Mutating a minibinder against phage XkdN-like protein

The target is phage XkdN-like protein from Bacillus, or possibly one domain of it, and the binder is a 70-residue miniprotein. All structures and binding changes described here are a model's predictions, not experimental observations.

Target sequence: MTELQKKQFASLDDLFGVNTDERVRGEVKVQTIDGQYLVLPMKSVDADEEQKIRKTSTTKVPQKKGMPPLEQMNEAKYNALMIAAATDETRTNIDWKSPELQKKVGAPVPNPEFVVPKILSLGGIVKATQYIVELSGLGQDSMEDEIESVKN

Starting binder sequence: SMFEGLTPMQVAFMLPMLFRRAKREGLTPAQLRKILDRHRGKIEEAYRRASPFVRAMIEAAYDDLVEMIQ

Modelled complex:
Amino acid sequence: MTELQKKQFASLDDLFGVNTDERVRGEVKVQTIDGQYLVLPMKSVDADEEQKIRKTSTTKVPQKKGMPPLEQMNEAKYNALMIAAATDETRTNIDWKSPELQKKVGAPVPNPEFVVPKILSLGGIVKATQYIVELSGLGQDSMEDEIESVKN
Amino acid sequence: SMFEGLTPMQVAFMLPMLFRRAKREGLTPAQLRKILDRHRGKIEEAYRRASPFVRAMIEAAYDDLVEMIQ
């Protein structure tokens, strides 16, 4: 075989080199609701967890007979759940579902969608969620394919 | 497809990523325009479904890309 053909496809050994228990990790500086700044330690969110968060944050609105339900995303809930899932518990003691944190902020339940907006500014939440999505590799392969398609 | 199956918020995140990647890769205006034309329908659909806040995000990111192709 030519050297080009030898390098064309991945081998089983390449797959064995993947550390399947590791996450991509990073940090994001976010503004709090009172104008201070926090540095949140983050970890990537895997595909199964993102899909669960997406489903949990989407509601189906009934339509007229014979029509499929309309799906509507609650972006605030999606963002808060992504922040909670991506918070790296190995580098911080932050627990977005903590009853103590719930009590401090006066949230009705200890759920991230009610707690996170009481602590982080809107801009901080958006910045963190965008960082998490990038850290998790969403859309990177498709973007690479698109760019390659126009360079030739 | 790059925008297939994405929520409006995710589309809003993908556009700045495309901007940064296009700059890093040195894409010509014509090359970037071809990518944007290919996906215009999905971007517009996401814009229509988005909340006012997410619409503003999409607008800002799209304007940066349009400026880049001029």
């Amino acid at each position: 075989m030519t050297e080009l053909q030898k390098k064309q496809f991945a081998s089983l050994d390449d797959l064995f080199g993947v550390n399947t228990d590791e996450r991509v990790r990073g940090e994001v500086k976010v503004q709090t609701i009172d104008g201070q700044y926090l540095v949140l330690p983050m970890k990537s969110v895997d595909a199964d967890e993102e899909q669960k968060i997406r489903k949990t944050s989407t509601t189906k609105v009934p339509q007229k007979k014979g029509m499929p339900p309309l799906e509507q995303m609650n972006e605030a809930k999606y963002n808060a759940l992504m922040i909670a899932a991506a918070t790296d518990e190995t580098r911080t003691n932050i627990d977005w579902k903590s009853p103590e944190l719930q009590k401090k902020v006066g949230a009705p339940v200890p759920n991230p969608e009610f707690v996170v907006p009481k602590i982080l500014s809107l801009g901080g939440i958006v910045k963190a969620t965008q960082y998490i999505v990038e850290l998790s590799g969403l859309g990177q392969d498709s973007m690479e394919d698109e760019i390659e398609s126009v360079k030739n | 497809s790059m925008f297939e199956g994405l929520t409006p918020m995710q589309v809003a995140f993908m556009l700045p990523m495309l901007f940064r990647r296009a700059k890093r890769e040195g894409l010509t205006p014509a090359q970037l325009r071809k990518i944007l034309d290919r996906h215009r329908g999905k971007i517009e659909e996401a814009y229509r479904r988005a909340s006012p806040f997410v619409r503003a995000m999409i607008e800002a990111a799209y304007d940066d890309l349009v400026e880049m192709i001029q």

The starting design sits against a mostly helical surface. Along its helix 1, Q10 hydrogen-bonds to target E50, R54 and Y78, F13 lies against target T129, Q130 and V133, and M14, M17, L18 and R21 gather around target M143. Helix 2 follows target E146, I147 and V150, while helix 3 reaches target E75, L122 and V126. Each trial mutates the binder, starting from the best design so far, and is compared with that design.

Trial 1. Problem: What does M14V+Q31E do to binding? Solution: The predicted effect is neutral, and the starting design stays. In helix 1, M14 rests against target G139 and M143, whereas the shorter valine only grazes M143. In helix 2, E31 gives up glutamine's hydrogen bond to the backbone of target V150 but touches both V150 and K151. A negative charge near that lysine may offset the losses.

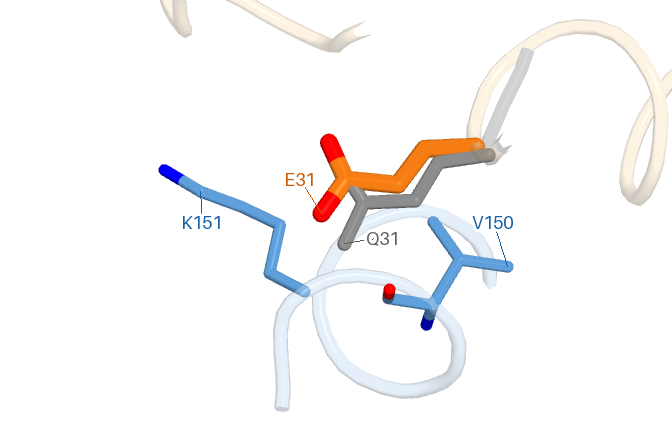
Binder mutation Q31E beside target V150 and K151, with the old side chain gray, the new one orange and target residues blue. Only one of the repeated predictions is pictured each time, with dashes for its possible hydrogen bonds; the text goes by what most predictions agree on, which may be fewer bonds.

Trial 2. Problem: How does the design respond to F13Q+M57Y? Solution: It is predicted to bind more weakly, so neither mutation is kept. Q13 hydrogen-bonds to target T129 and still touches Q130, but loses the ring's contact with V133. In helix 3, Y57 meets target V126 as methionine does. Binder M17 gains target Q140, while binder M9 loses target E75. A hydrogen bond may be poor compensation for aromatic packing, though the tyrosine could also contribute.

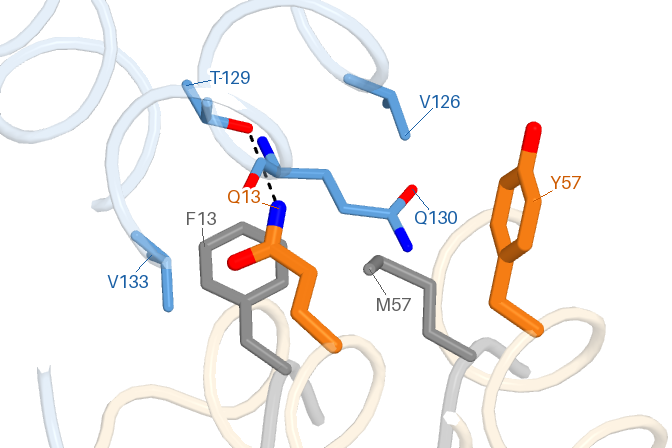
Binder mutations F13Q+M57Y with target V126, T129, Q130 and V133.

Trial 3. Problem: What follows from M2L+M57I? Solution: Predicted binding is essentially unchanged, and the pair is set aside. L2, in the opening loop, keeps methionine's contacts with target S142, M143 and E146, and I57 still meets target V126. Nearby, binder L27 gains target V150 as binder I35 loses target I147. Both mutated sites appear to accept another nonpolar side chain of similar size.

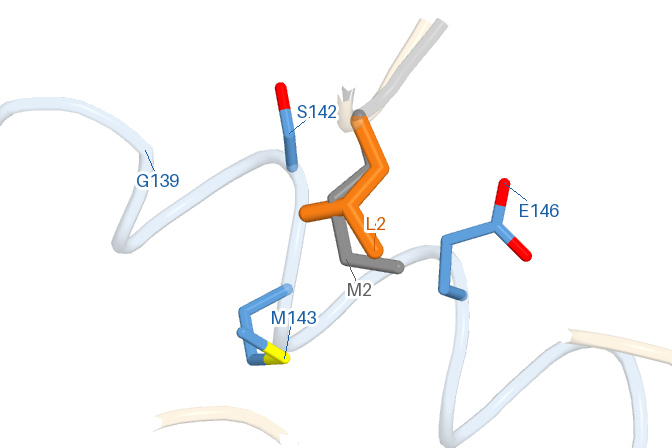
Binder mutation M2L with target S142, M143 and E146.

Trial 4. Problem: How does Q10M+E25F, both in helix 1, compare? Solution: The computed effect is neutral, so the starting design remains. M10 loses the hydrogen bonds to target E50, R54 and Y78 and only brushes R54 and V133. F25 gives up a salt bridge to target K151 but removes a negative charge near target E144. It lies against E144 and I147 and makes a backbone hydrogen bond with K151. Gains and losses may cancel.

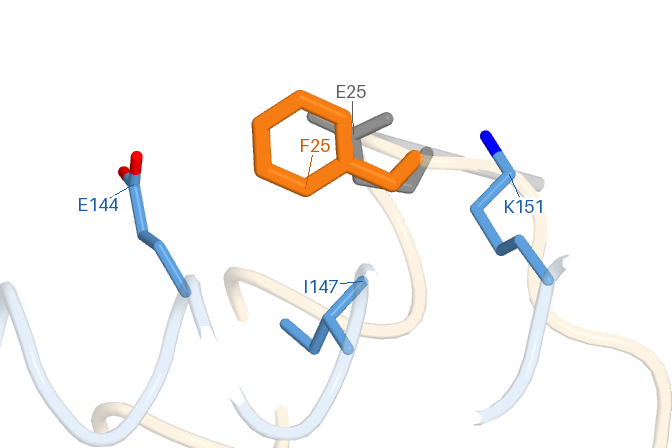
Binder mutation E25F with target E144, I147 and K151.

Trial 5. Problem: What happens with R20F+E25D? Solution: The predicted effect is negative, and both are dropped. Beforehand, binder R20 and E25 form salt bridges with target E134 and K151, respectively. Phenylalanine cannot pair with a charge, and aspartate has less reach than glutamate. However, the mutant cannot be placed reliably on the target, so its contacts are unknown and this explanation is tentative.

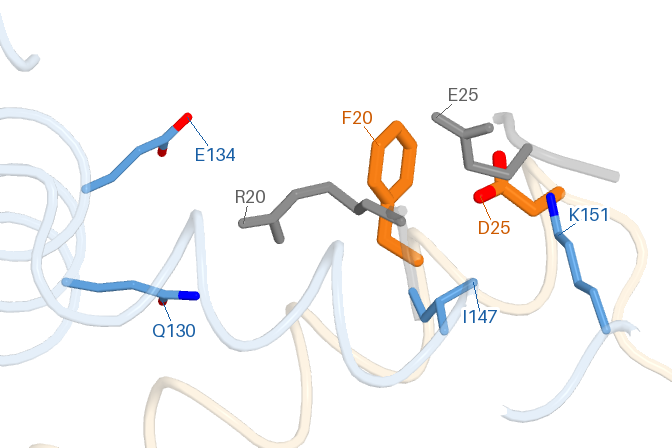
Binder mutations R20F+E25D with target Q130, E134, I147 and K151.

Trial 6. Problem: What does A30D+R49K do in helix 2? Solution: Computed binding stays about level, and neither is adopted. These positions make no lasting contact with the target before or after mutation, which probably explains the tolerance. Elsewhere, binder F13 gains a backbone hydrogen bond with target Q130, without evident benefit.

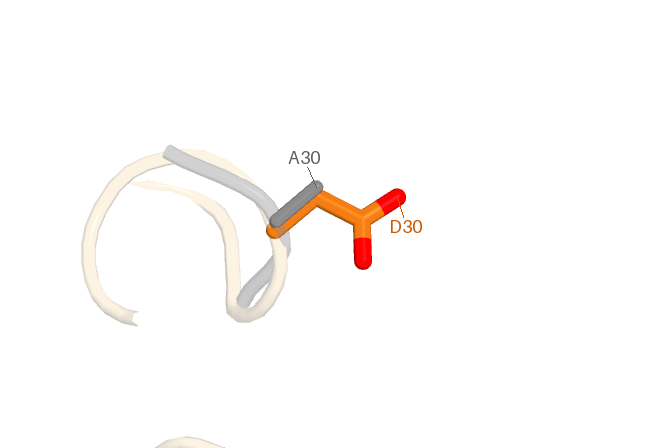
Binder mutation A30D, with no target residue close enough to be drawn.

Trial 7. Problem: How does F13L+S51V fare? Solution: The pair is computed to be unfavorable and is discarded. Where F13 spans target T129, Q130 and V133, leucine reaches only Q130. In the loop before helix 3, V51 loses serine's faint contact with target E75. The larger loss is at position 13, suggesting that this patch needs a broad side chain as well as a nonpolar one.

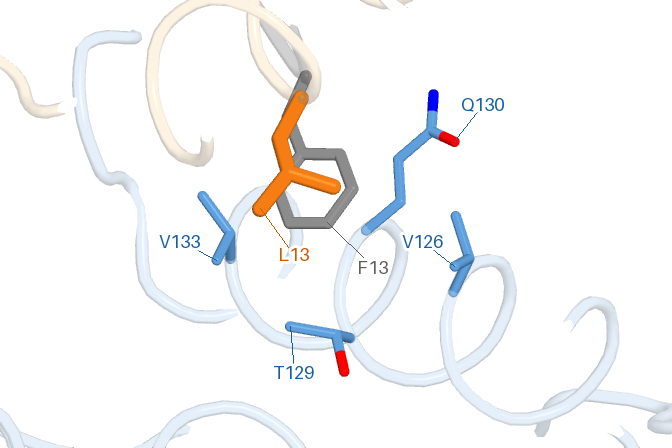
Binder mutation F13L with target V126, T129, Q130 and V133.

Trial 8. Problem: What is the effect of M9Q+H39N? Solution: The predicted effect is positive, and this becomes the best design so far. Early in helix 1, Q9 keeps methionine's contact with target E75 and adds a hydrogen bond to N79. In helix 2, N39 only skims target E146, to which histidine hydrogen-bonds. An amide suited to the polar surroundings of position 9 is the likelier source of the gain, although neither mutation is tested alone.

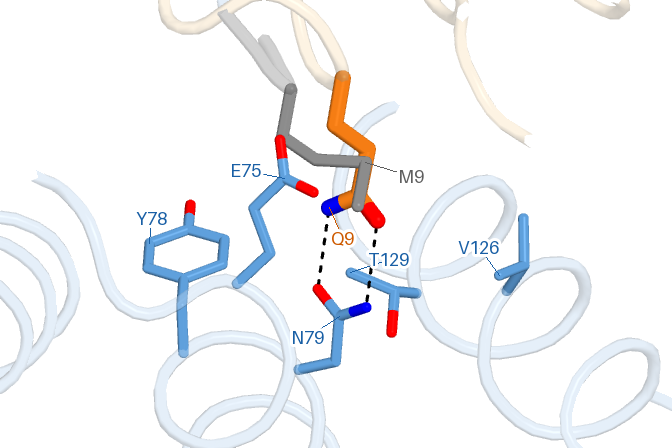
Binder mutation M9Q with target E75, Y78 and N79.

Trial 9. Problem: What comes of L18A+I35V? Solution: The mutant is predicted to bind more weakly, so the trial 8 design stands. A18, in helix 1, still touches target M143, and V35, in helix 2, keeps target E146 and V150 but loses I147. Binder R21 and L27 pick up contacts with target E144 and V150, respectively. Both mutations remove nonpolar bulk, which may loosen packing against the target or between the binder's own helices.

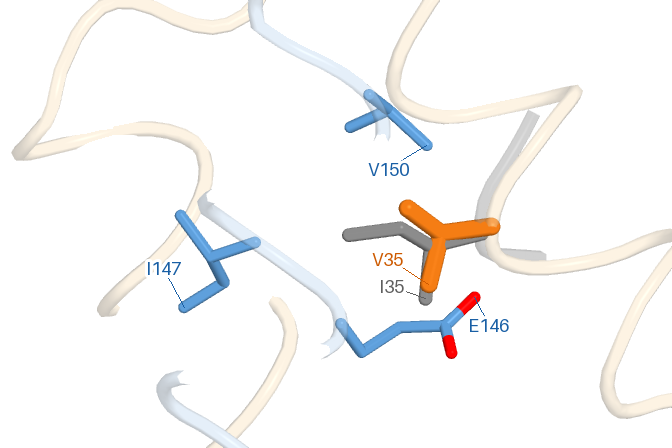
Binder mutation I35V with target E146, I147 and V150.

Trial 10. Problem: How do the loop mutations S1E+L27F affect binding? Solution: Their computed effect is unfavorable, and they are not retained. E1 brings a negative charge into light contact with target S142 and E146. F27 keeps target I147 but loses leucine's contact with K151. Binder M2, M17 and E25 also lose packing against target S142, E134 and I147, respectively. The ring may disturb the local fit, and the glutamate may be repelled by E146.

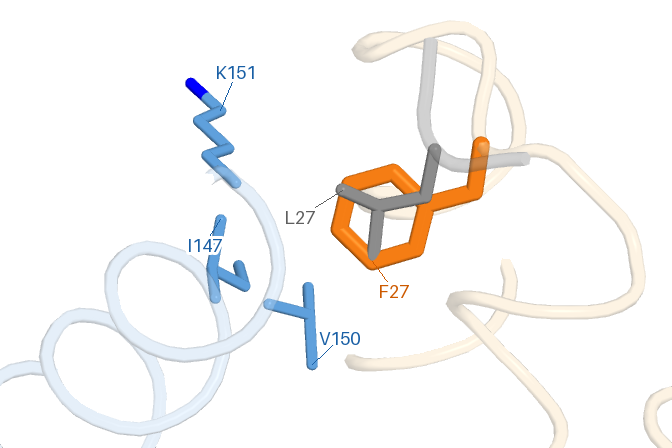
Binder mutation L27F with target I147, V150 and K151.

Trial 11. Problem: What does L18S+R49L do? Solution: The predicted effect is strongly negative, and both are left behind. S18 still touches target M143, and position 49 stays clear of the target. Binder M14 loses M143, while binder A22 and L27 gain target I147 and V150. These shifts alone hardly explain so large a drop. Together with trial 9, they suggest that position 18 needs nonpolar bulk, though R49L could affect the binder's fold.

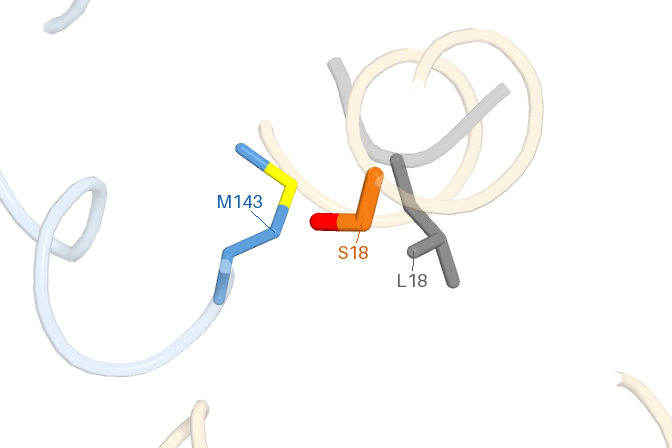
Binder mutation L18S with target M143.

Trial 12. Problem: What happens when helix 1 receives M17R+R21M? Solution: The design is predicted to bind more tightly, and both mutations carry forward. R17 preserves the contacts with target E134 and M143 and adds hydrogen bonds to Q140 and the L138 backbone. M21 gives up the salt bridge to target E144 but lies against M143, E144 and I147. Binder L18 also gains target I147. The swap plausibly puts arginine's tip among hydrogen-bond acceptors and methionine on a nonpolar patch.

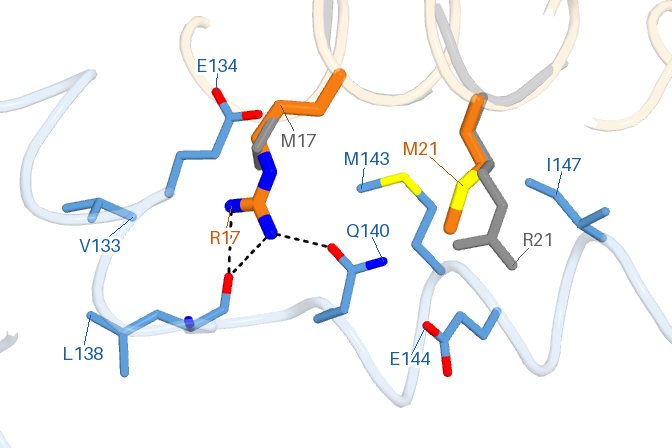
Binder mutations M17R+R21M with target E134, L138, Q140, M143, E144 and I147.

Trial 13. Problem: What is the result of P16A+V54T? Solution: The pair is computed to be favorable and joins the best design so far. In helix 3, V54 by now only grazes target E75, whereas the similarly shaped threonine offers it a hydrogen bond. A16, like proline, just brushes target Q130, but alanine generally suits a helix better. The new bond, a steadier helix 1, or both could be responsible.

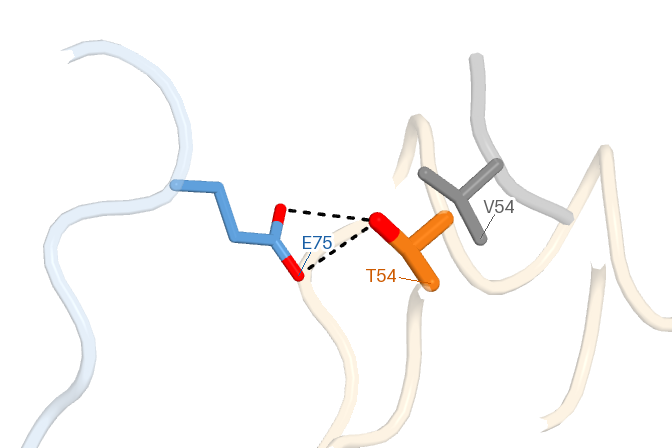
Binder mutation V54T with target E75.

Trial 14. Problem: How does R17K+R38K compare? Solution: Predicted binding is about the same, so the trial 13 design stays. K17 keeps target E134, M143 and the hydrogen bond to Q140, losing the bond to the L138 backbone. In helix 2, K38 touches target E146 without arginine's salt bridge or its hydrogen bond to S149. New contacts may compensate: binder M2 makes a backbone hydrogen bond with target E146, and binder L6 and T7 meet target L138 and R54.

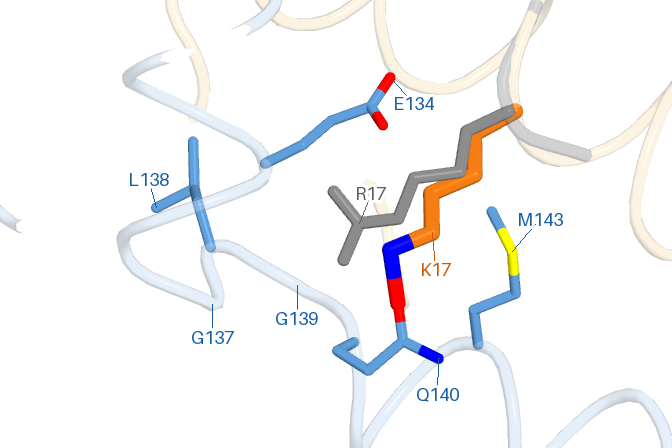
Binder mutation R17K with target E134, L138, Q140 and M143.

Trial 15. Problem: What follows from L6E+R17H? Solution: The design is predicted to bind much more weakly, and the pair is discarded. H17 retains only target M143, losing E134 and the hydrogen bonds to L138 and Q140. In the opening loop, E6 trades a light touch on target L138 for one on R54. Histidine probably lacks the reach of arginine or lysine, although replacing a leucine with a charge may also be costly.

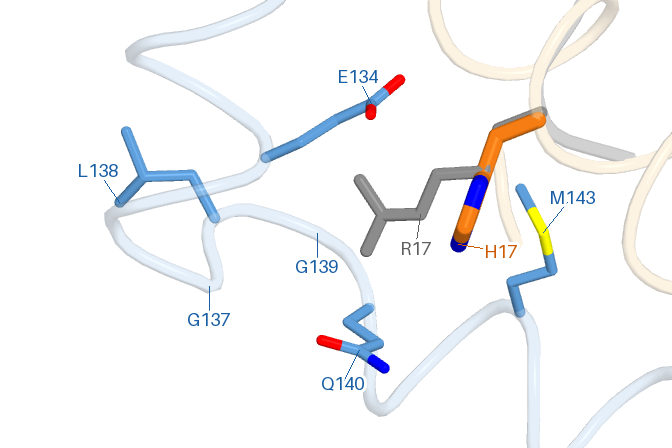
Binder mutation R17H with target E134, L138, Q140 and M143.

Trial 16. Problem: What does F13M+E25S do? Solution: It is computed to be highly unfavorable, and neither mutation is kept. F13 here covers target V126, T129, Q130 and V133, but methionine touches only Q130. S25 loses target I147 and the salt bridge to K151, which it merely grazes. Binder R17 also loses packing against target E134, while binder T54 gains some against target E75. Weakening helix 1's hold at separate sites may explain the large drop.

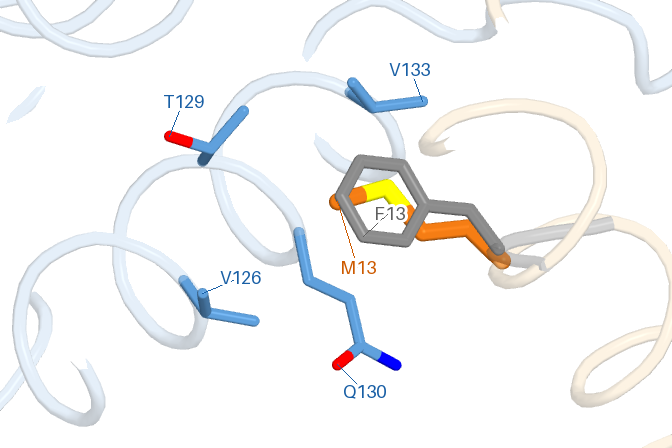
Binder mutation F13M with target V126, T129, Q130 and V133.

The best design overall comes from trial 13 and carries M9Q+P16A+M17R+R21M+H39N+V54T. It is predicted to bind far more tightly than the starting design, and its interface is modelled with confidence. In this complex, binder N39 does hydrogen-bond to target E146.

Final binder sequence: SMFEGLTPQQVAFMLARLFRMAKREGLTPAQLRKILDRNRGKIEEAYRRASPFTRAMIEAAYDDLVEMIQ

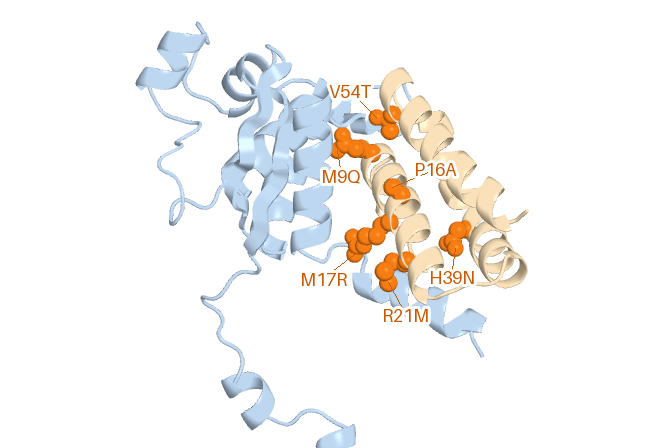
The final complex, with the target pale blue, the binder pale orange and side chains that differ from the start as orange spheres.

What does this target want from a binder? Because all mutations come in pairs, preferences at single positions are inferences. The predictions favor an aromatic ring at binder position 13, spread across target V126, T129, Q130 and V133. They also favor substantial nonpolar side chains around target M143, I147 and V150, supplied by binder L18, M21, L27 and I35.

Around this packing, the predictions favor well-placed polar groups: binder Q9 for target N79, binder T54 for target E75, and a long, positively charged residue at binder position 17 for target Q140 and its neighbors. The salt bridges from binder R20 and E25 to target E134 and K151 look worth keeping, although phenylalanine at 25 is tolerated alongside Q10M. Binder positions 2 and 57 accept similar nonpolar replacements.

The predictions argue against replacing binder F13 with glutamine, leucine or methionine, or shrinking the side chains at 18, 25 or 35. Histidine at 17 and phenylalanine at 20 or 27 also appear only in designs predicted to bind more weakly.